An antibody Fv against the EexN family lipoprotein of Salmonella enterica

The target was an EexN family lipoprotein from Salmonella enterica, possibly a single domain of it: MLNNEKNKHYYTHLFFCIGITGCEDKTSVDWYVNHHNEMISKYTKCLLAKSWDDITCQNARSAINLEADKPDVRNGVIEARRQVMNRAMKGGDL

The starting design paired heavy-chain (HC) and light-chain (LC) variable domains: VH: QVQLVQSGAEVKKPGSSVKVSCKASGYTFTSHSMHWVRQAPGQGLEWMGWIDPKDGFTQYNEKFKGRVTITADKSTSTAYMELSSLRSEDTAVYYCARSSDGTGYWGQGTTVTVSS VL: DIQMTQSPSSLSASVGDRVTITCKASQNIEDGLAWYQQKPGKAPKSLISSANKLQSGVPSRFSGSGSGTDFTLTISSLQPEDFATYFCQQDFEFPITFGQGTKVEIK

Structure prediction before any mutation:
């Protein structure tokens, strides 16, 4: 029986690599570090879904931690957290 | 005529748990988020957490370190807050509050007294 | 966590007085500040949202100002029903936090 870890990696690579020479895993930490808009967008979705058991959400959060000193990342995290607050307040006060 | 009606006062011993209910009426229960806020005697207000009744999404004040659990029952339009491992400093009035554009709505408060 | 500090902790005033209460945030919260009034034995009531937006049904003698870290609630001519405790609250980031309160008493 083949190693479940090996099959998992192959499936993940095949999904994102089909038809592209020099294919990128657009959910890896390294990819997100170099694509701030996509990183922040994914982080926001993960916050709103509370889906932190998802590896791609973990990767986006790790990339944010690596890039936390950059102004666009800092501002993007603030905006993402504001979206959760807006859900909590539903456009109003207590 | 939005109303939030909370369960009655409780006297608890240290180490036990309390579960306070908040029954909502006069609006669609799942259309607004529900918050819990407490106030110790002579003290200010302390936010405990919130729930979206539509899907059960919650966030908590980390001060409570997982001692608080907020739930909602859509079939009875009732929100609940449970606080475990009670301490004397948990003695307070506990409020449920619904956010609103304009005027928020608060329950009448539930006094919880924790004493030996 | 964002700390909200009110001044003064209490004050005594007469009907007709102009009352000013301040609230200072430990970091920039933009306009993410609300003011509440609480009378003994009652839940808080919202007065002001977004630093300066008067809530429905609240008398025009109440006003709010400020942004960033320094905020003010003003009652232009104190009425008998205004003797209460006032709280500020930030909703800029979690956890939601309140000031410690300002008690307005009859002189």
């Amino acid at each position: 029986m083949l190693n479940n870890e090996k099959n998992k990696h192959y499936y993940t690579h095949l999904f994102f690599c089909i038809g592209i020479t020099g294919c990128e895993d657009k959910t890896s930490v390294d990819w997100y570090v170099n694509h701030h808009n996509e990183m922040i967008s994914k982080y926001t979705k993960c916050l709103l879904a509370k889906s932190w058991d998802d590896i791609t959400c973990q990767n986006a959060r790790s990339a944010i931690n690596l890039e936390a000193d950059k102004p666009d990342v800092r501002n993007g995290v603030i905006e993402a957290r504001r979206q959760v607050m807006n859900r909590a307040m539903k456009g109003g006060d207590l | 005529q939005v109303q939030l009606v909370q369960s009655g006062a409780e006297v608890k011993k240290p180490g036990s748990s309390v579960k306070v209910s908040c029954k909502a009426s006069g609006y669609t229960f799942t259309s607004h988020s529900m918050h819990w806020v407490r106030q110790a005697p002579g003290q200010g207000l302390e936010w405990m957490g919130w729930i979206d009744p539509k899907d059960g999404f919650t966030q908590y004040n980390e001060k409570f370190k997982g001692r608080v659990t907020i739930t909602a029952d859509k079939s009875t339009s009732t929100a609940y807050m449970e606080l475990s491992s009670l301490r004397s400093e948990d003695t307070a009035v506990y409020y449920c509050a619904r956010s609103s554009d304009g005027t928020g709505y608060w329950g009448q408060g539930t006094t919880v007294t924790v004493s030996s | 966590d964002i700390q909200m500090t009110q001044s003064p902790s209490s004050l005594s005033a007469s009907v007709g007085d102009r009352v000013t209460i301040t609230c200072k945030a430990s970091q920039n919260i933009e306009d993410g500040l609300a003011w509440y009034q609480q009378k003994p034995g009652k839940a808080p009531k919202s007065l002001i949202s977004s630093a300066n937006k008067l809530q429905s049904g609240v008398p025009s003698r109440f006003s709010g100002s400020g942004s960033g870290t320094d905020f003010t609630l003003t009652i232009s001519s104190l009425q008998p029903e205004d003797f209460a405790t006032y709280f500020c609250q930030q909703d800029f980031e979690f956890p939601i936090t309140f000031g410690q309160g300002t008690k307005v008493e009859i002189k």

Numbering runs sequentially along each chain, and residues without an HC or LC label belong to the target. All structures and effects on binding came from computation rather than measurement.

The starting Fv held a helix and the tail that follows it. HC Asp52 and Asp55 formed salt bridges with Arg87, while HC Ser33, His35 and Trp50 gathered around Ala88. LC CDR3 lay along Arg82, Val84 and Met85, and the terminal Leu94 reached framework residues of both chains.

1. HC Ser33→Met + HC Asp55→Thr + HC Ser99→Asn + LC Ser49→Ala was predicted to diminish binding sharply. The serines at HC 33 and 99 had hydrogen-bonded to the backbone of Arg87 and Met89, and HC Asp55 had paired with Arg87. The mutant could not be placed reliably, but crowding and lost charge pairing were plausible causes.

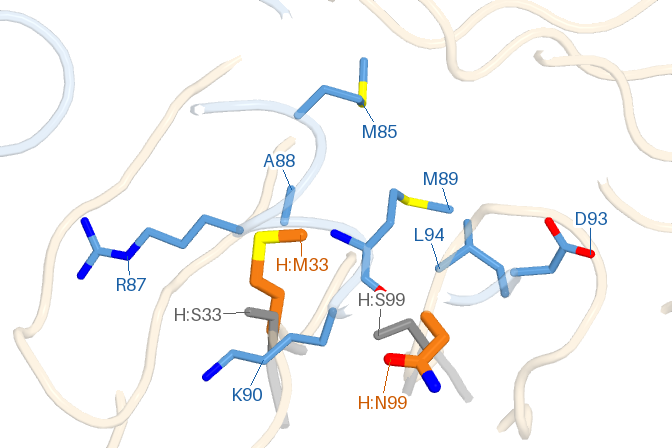
HC Ser33→Met and Ser99→Asn overlaid on the earlier pose near Arg87, Ala88 and Met89, with old side chains gray, new ones orange and target residues blue. In every panel, a dashed line is a polar contact in that particular model; the text follows the consensus of the predictions, so the two can differ.

2. With HC Asp55→Val + HC Phe57→Trp + HC Ser100→Gly + LC Glu93→Asp, computed binding went down. Valine could not keep the salt bridge to Arg87, and tryptophan added bulk where HC Phe57 had rested against Lys50, Val84 and Arg87. The new pose was too uncertain to assign blame.

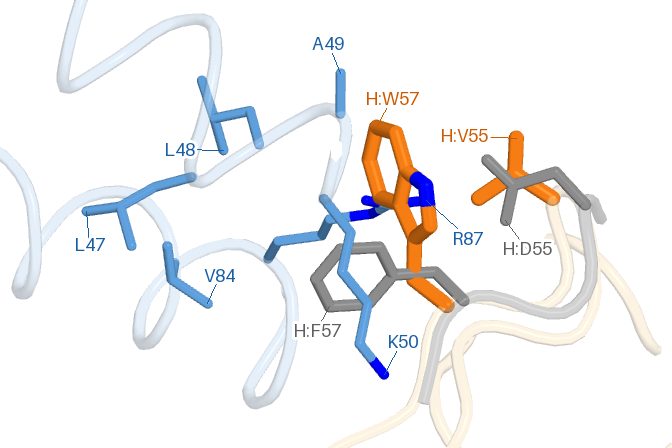
HC Phe57→Trp and Asp55→Val overlaid on the earlier pose near Lys50, Val84 and Arg87.

3. The mutant HC Asp52→Ser + HC Asp55→Tyr + HC Gly104→Ala + LC Glu93→Leu was expected to be a much weaker binder. No dependable pose emerged. Both carboxylates facing Arg87 were gone, which probably mattered more than changes at the other positions, where contact had been light.

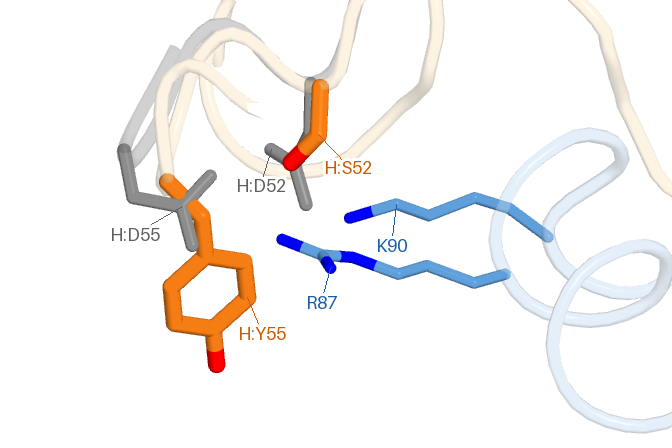
HC Asp55→Tyr and Asp52→Ser overlaid on the earlier pose beside Arg87 and Lys90.

4. For HC His32→Asp + HC Ser33→Glu + HC Ser99→Tyr + LC Phe92→Glu, computed binding fell steeply. Although the site is rich in basic residues, the added acids produced no credible complex. Both serines that had bonded to the target backbone were again enlarged, perhaps beyond the available space.

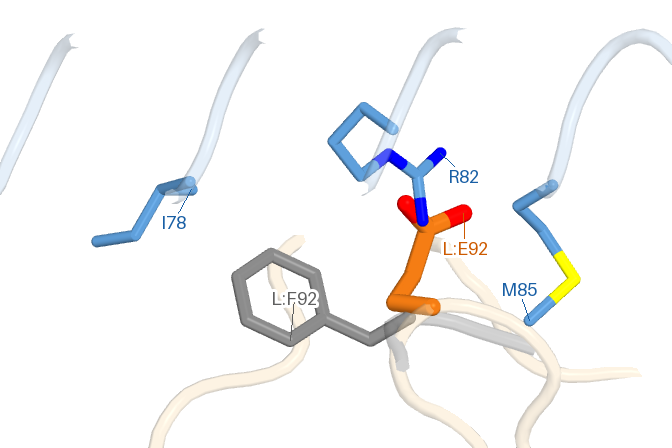
LC Phe92→Glu overlaid on the earlier pose near Ile78, Arg82 and Met85.

5. LC Phe92→Trp + LC Glu93→Val was predicted to diminish binding. LC Phe92 had bonded to Arg82 through its backbone, and LC Glu93 had only brushed Met85. These contacts did not explain the decline, and the mutant's pose was unresolved.

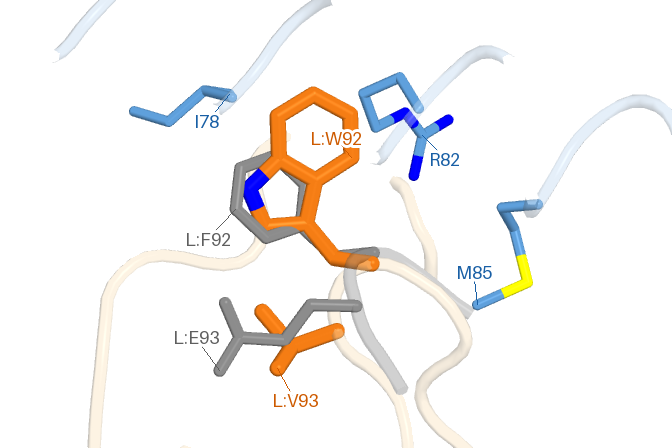
LC Phe92→Trp and Glu93→Val overlaid on the earlier pose near Ile78, Arg82 and Met85.

6. LC Gly32→Gln + LC Asp91→Asn was predicted to boost binding, and this mutant became the working design. LC Asp91 had sat close to the like-charged Asp93. The neutral amide instead hydrogen-bonded to Asp93 and the Gly92 backbone and nestled against Met85 and Met89. Relief of repulsion was the likely benefit, since LC Gln32 made no lasting contact, though neither mutation was tried alone.

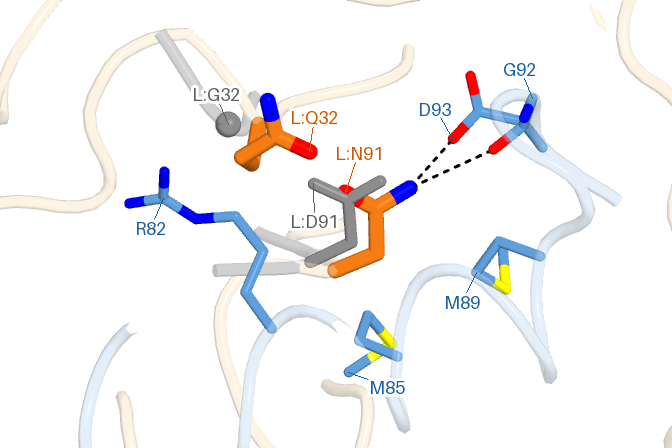
LC Asp91→Asn and Gly32→Gln, shown with Arg82, Met85, Met89, Gly92 and Asp93.

7. Computed binding went down with HC Phe57→Leu + LC Phe92→Leu. At HC 57, leucine kept Leu48 and Arg87 and reached Ala49 but gave up Lys50 and Val84, suggesting that the flat ring bridged this surface better. LC Leu92 no longer grazed Arg82, and the hydrogen bonds from HC Thr58 to Lys50 and LC Asn91 to Asp93 disappeared.

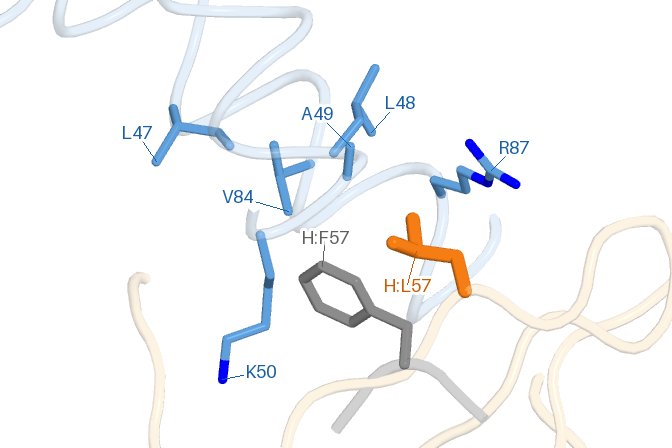
HC Phe57→Leu, shown with Leu48, Ala49, Lys50, Val84 and Arg87.

8. HC His35→Val + HC Asp52→Asn + HC Phe57→Arg + LC Glu93→Asp gave what was expected to be a far weaker binder, with no trustworthy pose. Valine could not reproduce the hydrogen bond from HC His35 to the Ala88 backbone. Removing an acid and adding an arginine near Arg87 and Lys50 may also have turned attraction into repulsion.

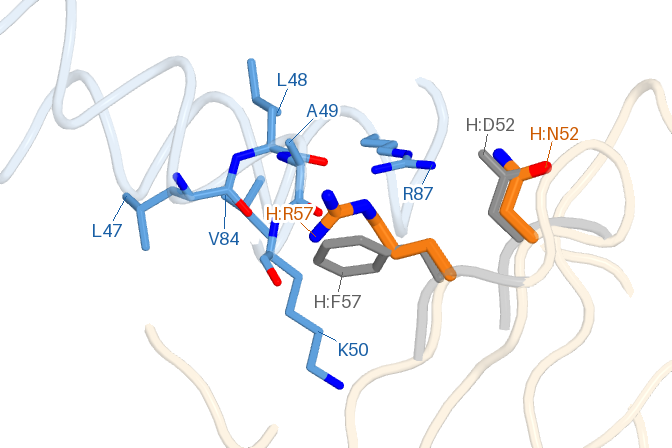
HC Phe57→Arg and Asp52→Asn overlaid on the earlier pose near Lys50, Val84 and Arg87.

9. With HC Thr58→Tyr + LC Glu93→Leu, computed binding went up, and both mutations joined the working design. HC 58 kept its backbone hydrogen bond to Lys50. LC Leu93 extended its light contact from Met85 to Ile78, Arg81 and Arg82, while LC Phe92 settled against Ile78. Leucine may have suited this nonpolar patch, which includes the arginine stems, so its presence in mutant 3 probably did not cause that decline.

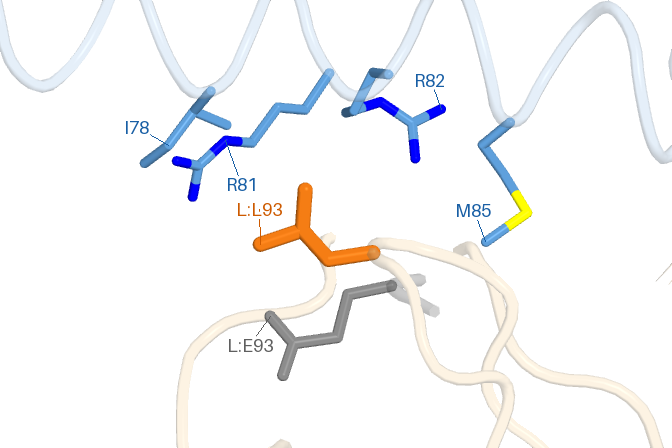
LC Glu93→Leu, shown with Ile78, Arg81, Arg82 and Met85.

10. The mutant HC Gly104→Lys + LC Leu93→Ile was expected to be a weaker binder. The lysine gained a salt bridge to Asp93 and contact with Leu94, but LC Asn91 lost its own bond to Asp93, and LC Ile93 missed Arg81 and Arg82. The new ion pair may simply have displaced an existing interaction, while the β-branched isoleucine perhaps fitted the helix less well.

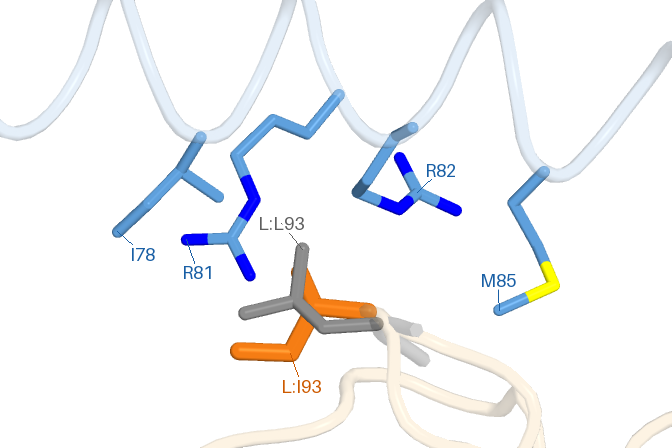
LC Leu93→Ile, shown with Ile78, Arg81, Arg82 and Met85.

11. HC Asp101→Ser + HC Gly102→Ser + HC Gly104→Leu + LC Phe94→Leu was predicted to boost binding and was adopted as the working design. Previously without steady contact, HC 101 now formed backbone-to-backbone hydrogen bonds with Met89 and Gly91. HC Leu104 lay against Met89, which HC Ser102 also grazed. LC Leu94 retained Met85 and Ala88, released Val84 and bonded through its backbone to Arg81. The tail appeared to shift, with Leu94 leaving HC His35 for HC Val2, and Lys90 bonding to the HC Thr30 backbone. Better enclosure of Met89 may have helped, but no mutation could be credited alone.

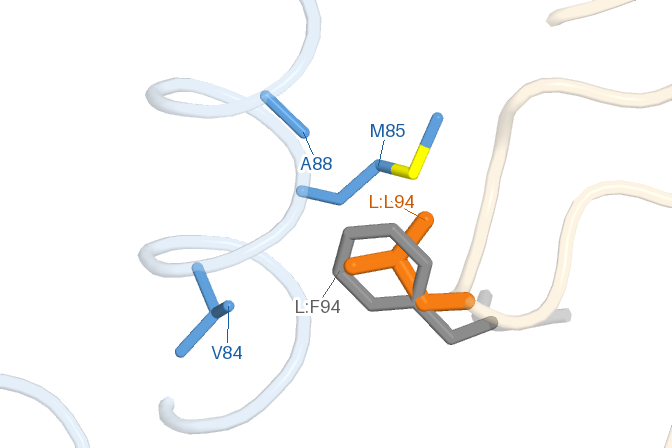
LC Phe94→Leu, shown with Val84, Met85 and Ala88.

12. Under HC Phe57→Trp + LC Leu94→Tyr, computed binding dropped. Tryptophan hydrogen-bonded to the Leu48 backbone and reached Val84 but left Lys50, while tyrosine gained Arg81 and Val84 at the expense of Ala88. LC Asn91 lost a backbone bond to Arg82, and LC Phe92 parted from Ile78. The larger rings may have pushed LC CDR3 out of register.

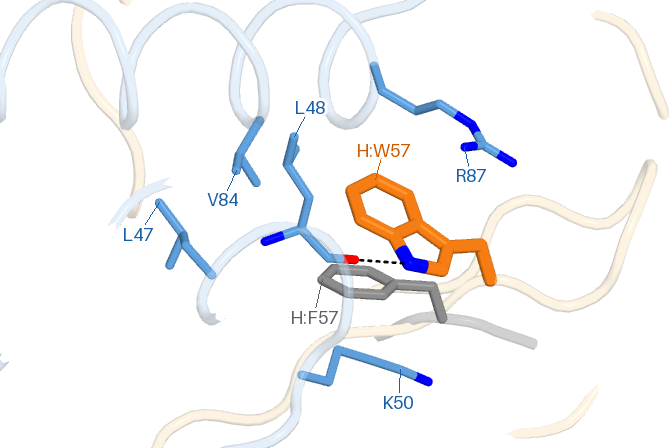
HC Phe57→Trp, shown with Leu47, Leu48, Lys50, Val84 and Arg87.

13. HC Ser33→Leu + HC Asp52→Glu + HC Ser102→Gly + HC Tyr105→Thr was predicted to diminish binding greatly, and the complex could not be modelled with confidence. HC Asp52 had by then bridged both Arg87 and Lys90. Glutamate preserved the charge but possibly not the geometry, and leucine at HC 33 lacked a hydroxyl for the Arg87 backbone.

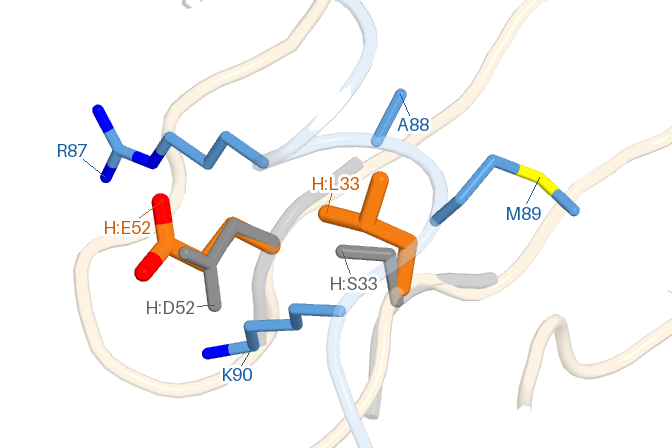
HC Asp52→Glu and Ser33→Leu overlaid on the earlier pose near Arg87, Ala88 and Lys90.

14. HC Ser33→Thr + HC Ser99→Met left computed binding about the same, and the working design was kept. Threonine traded the Arg87 backbone bond for bonds to Ala88 and Lys90. Methionine stayed against Met89 but lost the serine's bond to the Lys90 backbone, and HC Asp52 fitted less closely. Gains and losses seemed to cancel, and HC 99 evidently had room for a flexible side chain.

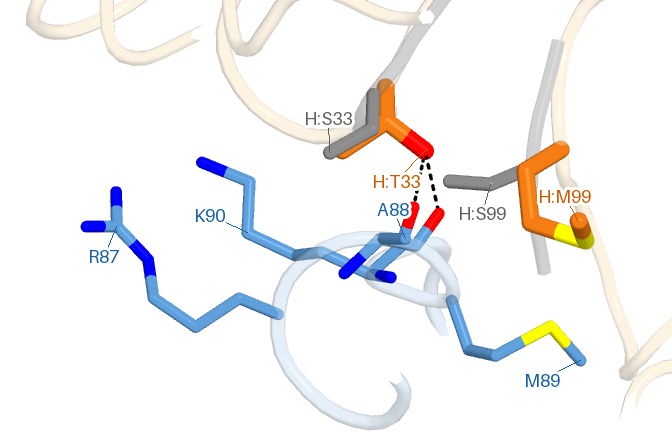
HC Ser33→Thr and Ser99→Met, shown with Arg87, Ala88, Met89 and Lys90.

15. The mutant HC Thr103→Ala + LC Leu93→Asn was expected to be a much weaker binder. HC 103 only skimmed Met89 before and after. LC Leu93 had sat firmly against Arg81 and Arg82, whereas asparagine merely brushed Arg81 and Met85, and its neighbors LC Phe92 and LC Leu94 lost their hold on Ile78 and Arg81, respectively. The polar replacement probably loosened the loop.

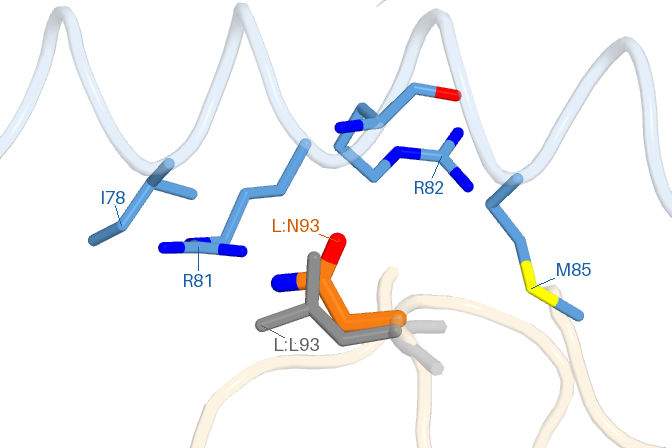
LC Leu93→Asn, shown with Ile78, Arg81, Arg82 and Met85.

16. With LC Phe92→Leu + LC Leu94→Arg, computed binding went down markedly. LC Leu92 kept contact with Arg82 but lost Ile78 and the backbone bond to Arg82. LC Arg94 gave up Ala88 and the bond to Arg81 and scarcely reached Met85. A positive charge presumably fitted poorly on a nonpolar patch flanked by arginines.

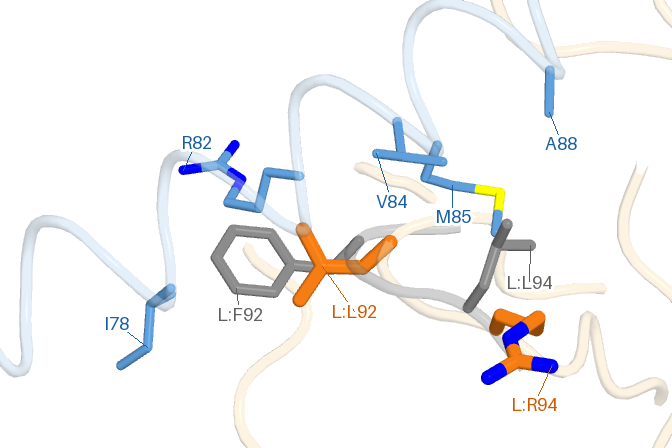
LC Leu94→Arg and Phe92→Leu, shown with Ile78, Arg82, Val84, Met85 and Ala88.

The best design was mutant 11, which also carried the mutations of mutants 6 and 9. It was expected to be a far stronger binder than the starting Fv, although its modelled interface was only moderately certain: VH: QVQLVQSGAEVKKPGSSVKVSCKASGYTFTSHSMHWVRQAPGQGLEWMGWIDPKDGFYQYNEKFKGRVTITADKSTSTAYMELSSLRSEDTAVYYCARSSSSTLYWGQGTTVTVSS VL: DIQMTQSPSSLSASVGDRVTITCKASQNIEDQLAWYQQKPGKAPKSLISSANKLQSGVPSRFSGSGSGTDFTLTISSLQPEDFATYFCQQNFLLPITFGQGTKVEIK

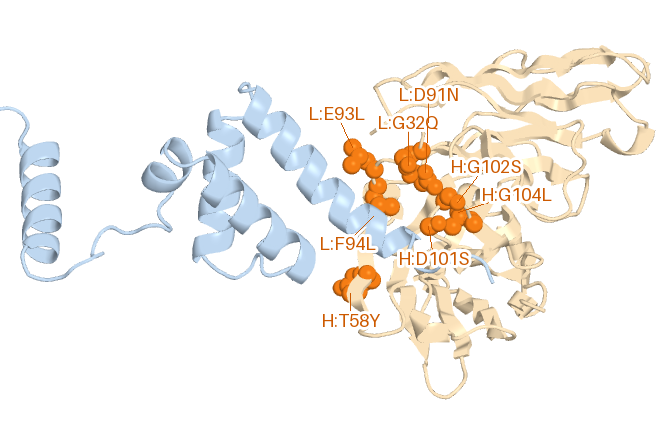
The final complex, with the target pale blue, the binder pale orange and side chains that differ from the start as orange spheres.

The predictions favored a binder that met Arg87 with aspartates at HC 52 and 55, the former also engaging Lys90, and kept phenylalanine at HC 57 across Leu48, Lys50 and Arg87. Near Ala88 they favored serine or threonine at HC 33 and histidine at HC 35 for hydrogen bonds to the target backbone. The tail was best matched by serine at HC 101, leucine at HC 104 against Met89, and neutral asparagine at LC 91. The helix face from Ile78 to Ala88 suited phenylalanine at LC 92 and leucines at LC 93 and 94.

Because mutations always came in groups, these preferences remained inferences. The computed results argued against removing the acids facing Arg87, enlarging HC 33 beyond threonine, replacing the phenylalanines at HC 57 and LC 92, or leaving a negative charge beside Asp93. They also discouraged polar or charged side chains at LC 93 and 94, where the target's arginines appeared to offer a surface for packing.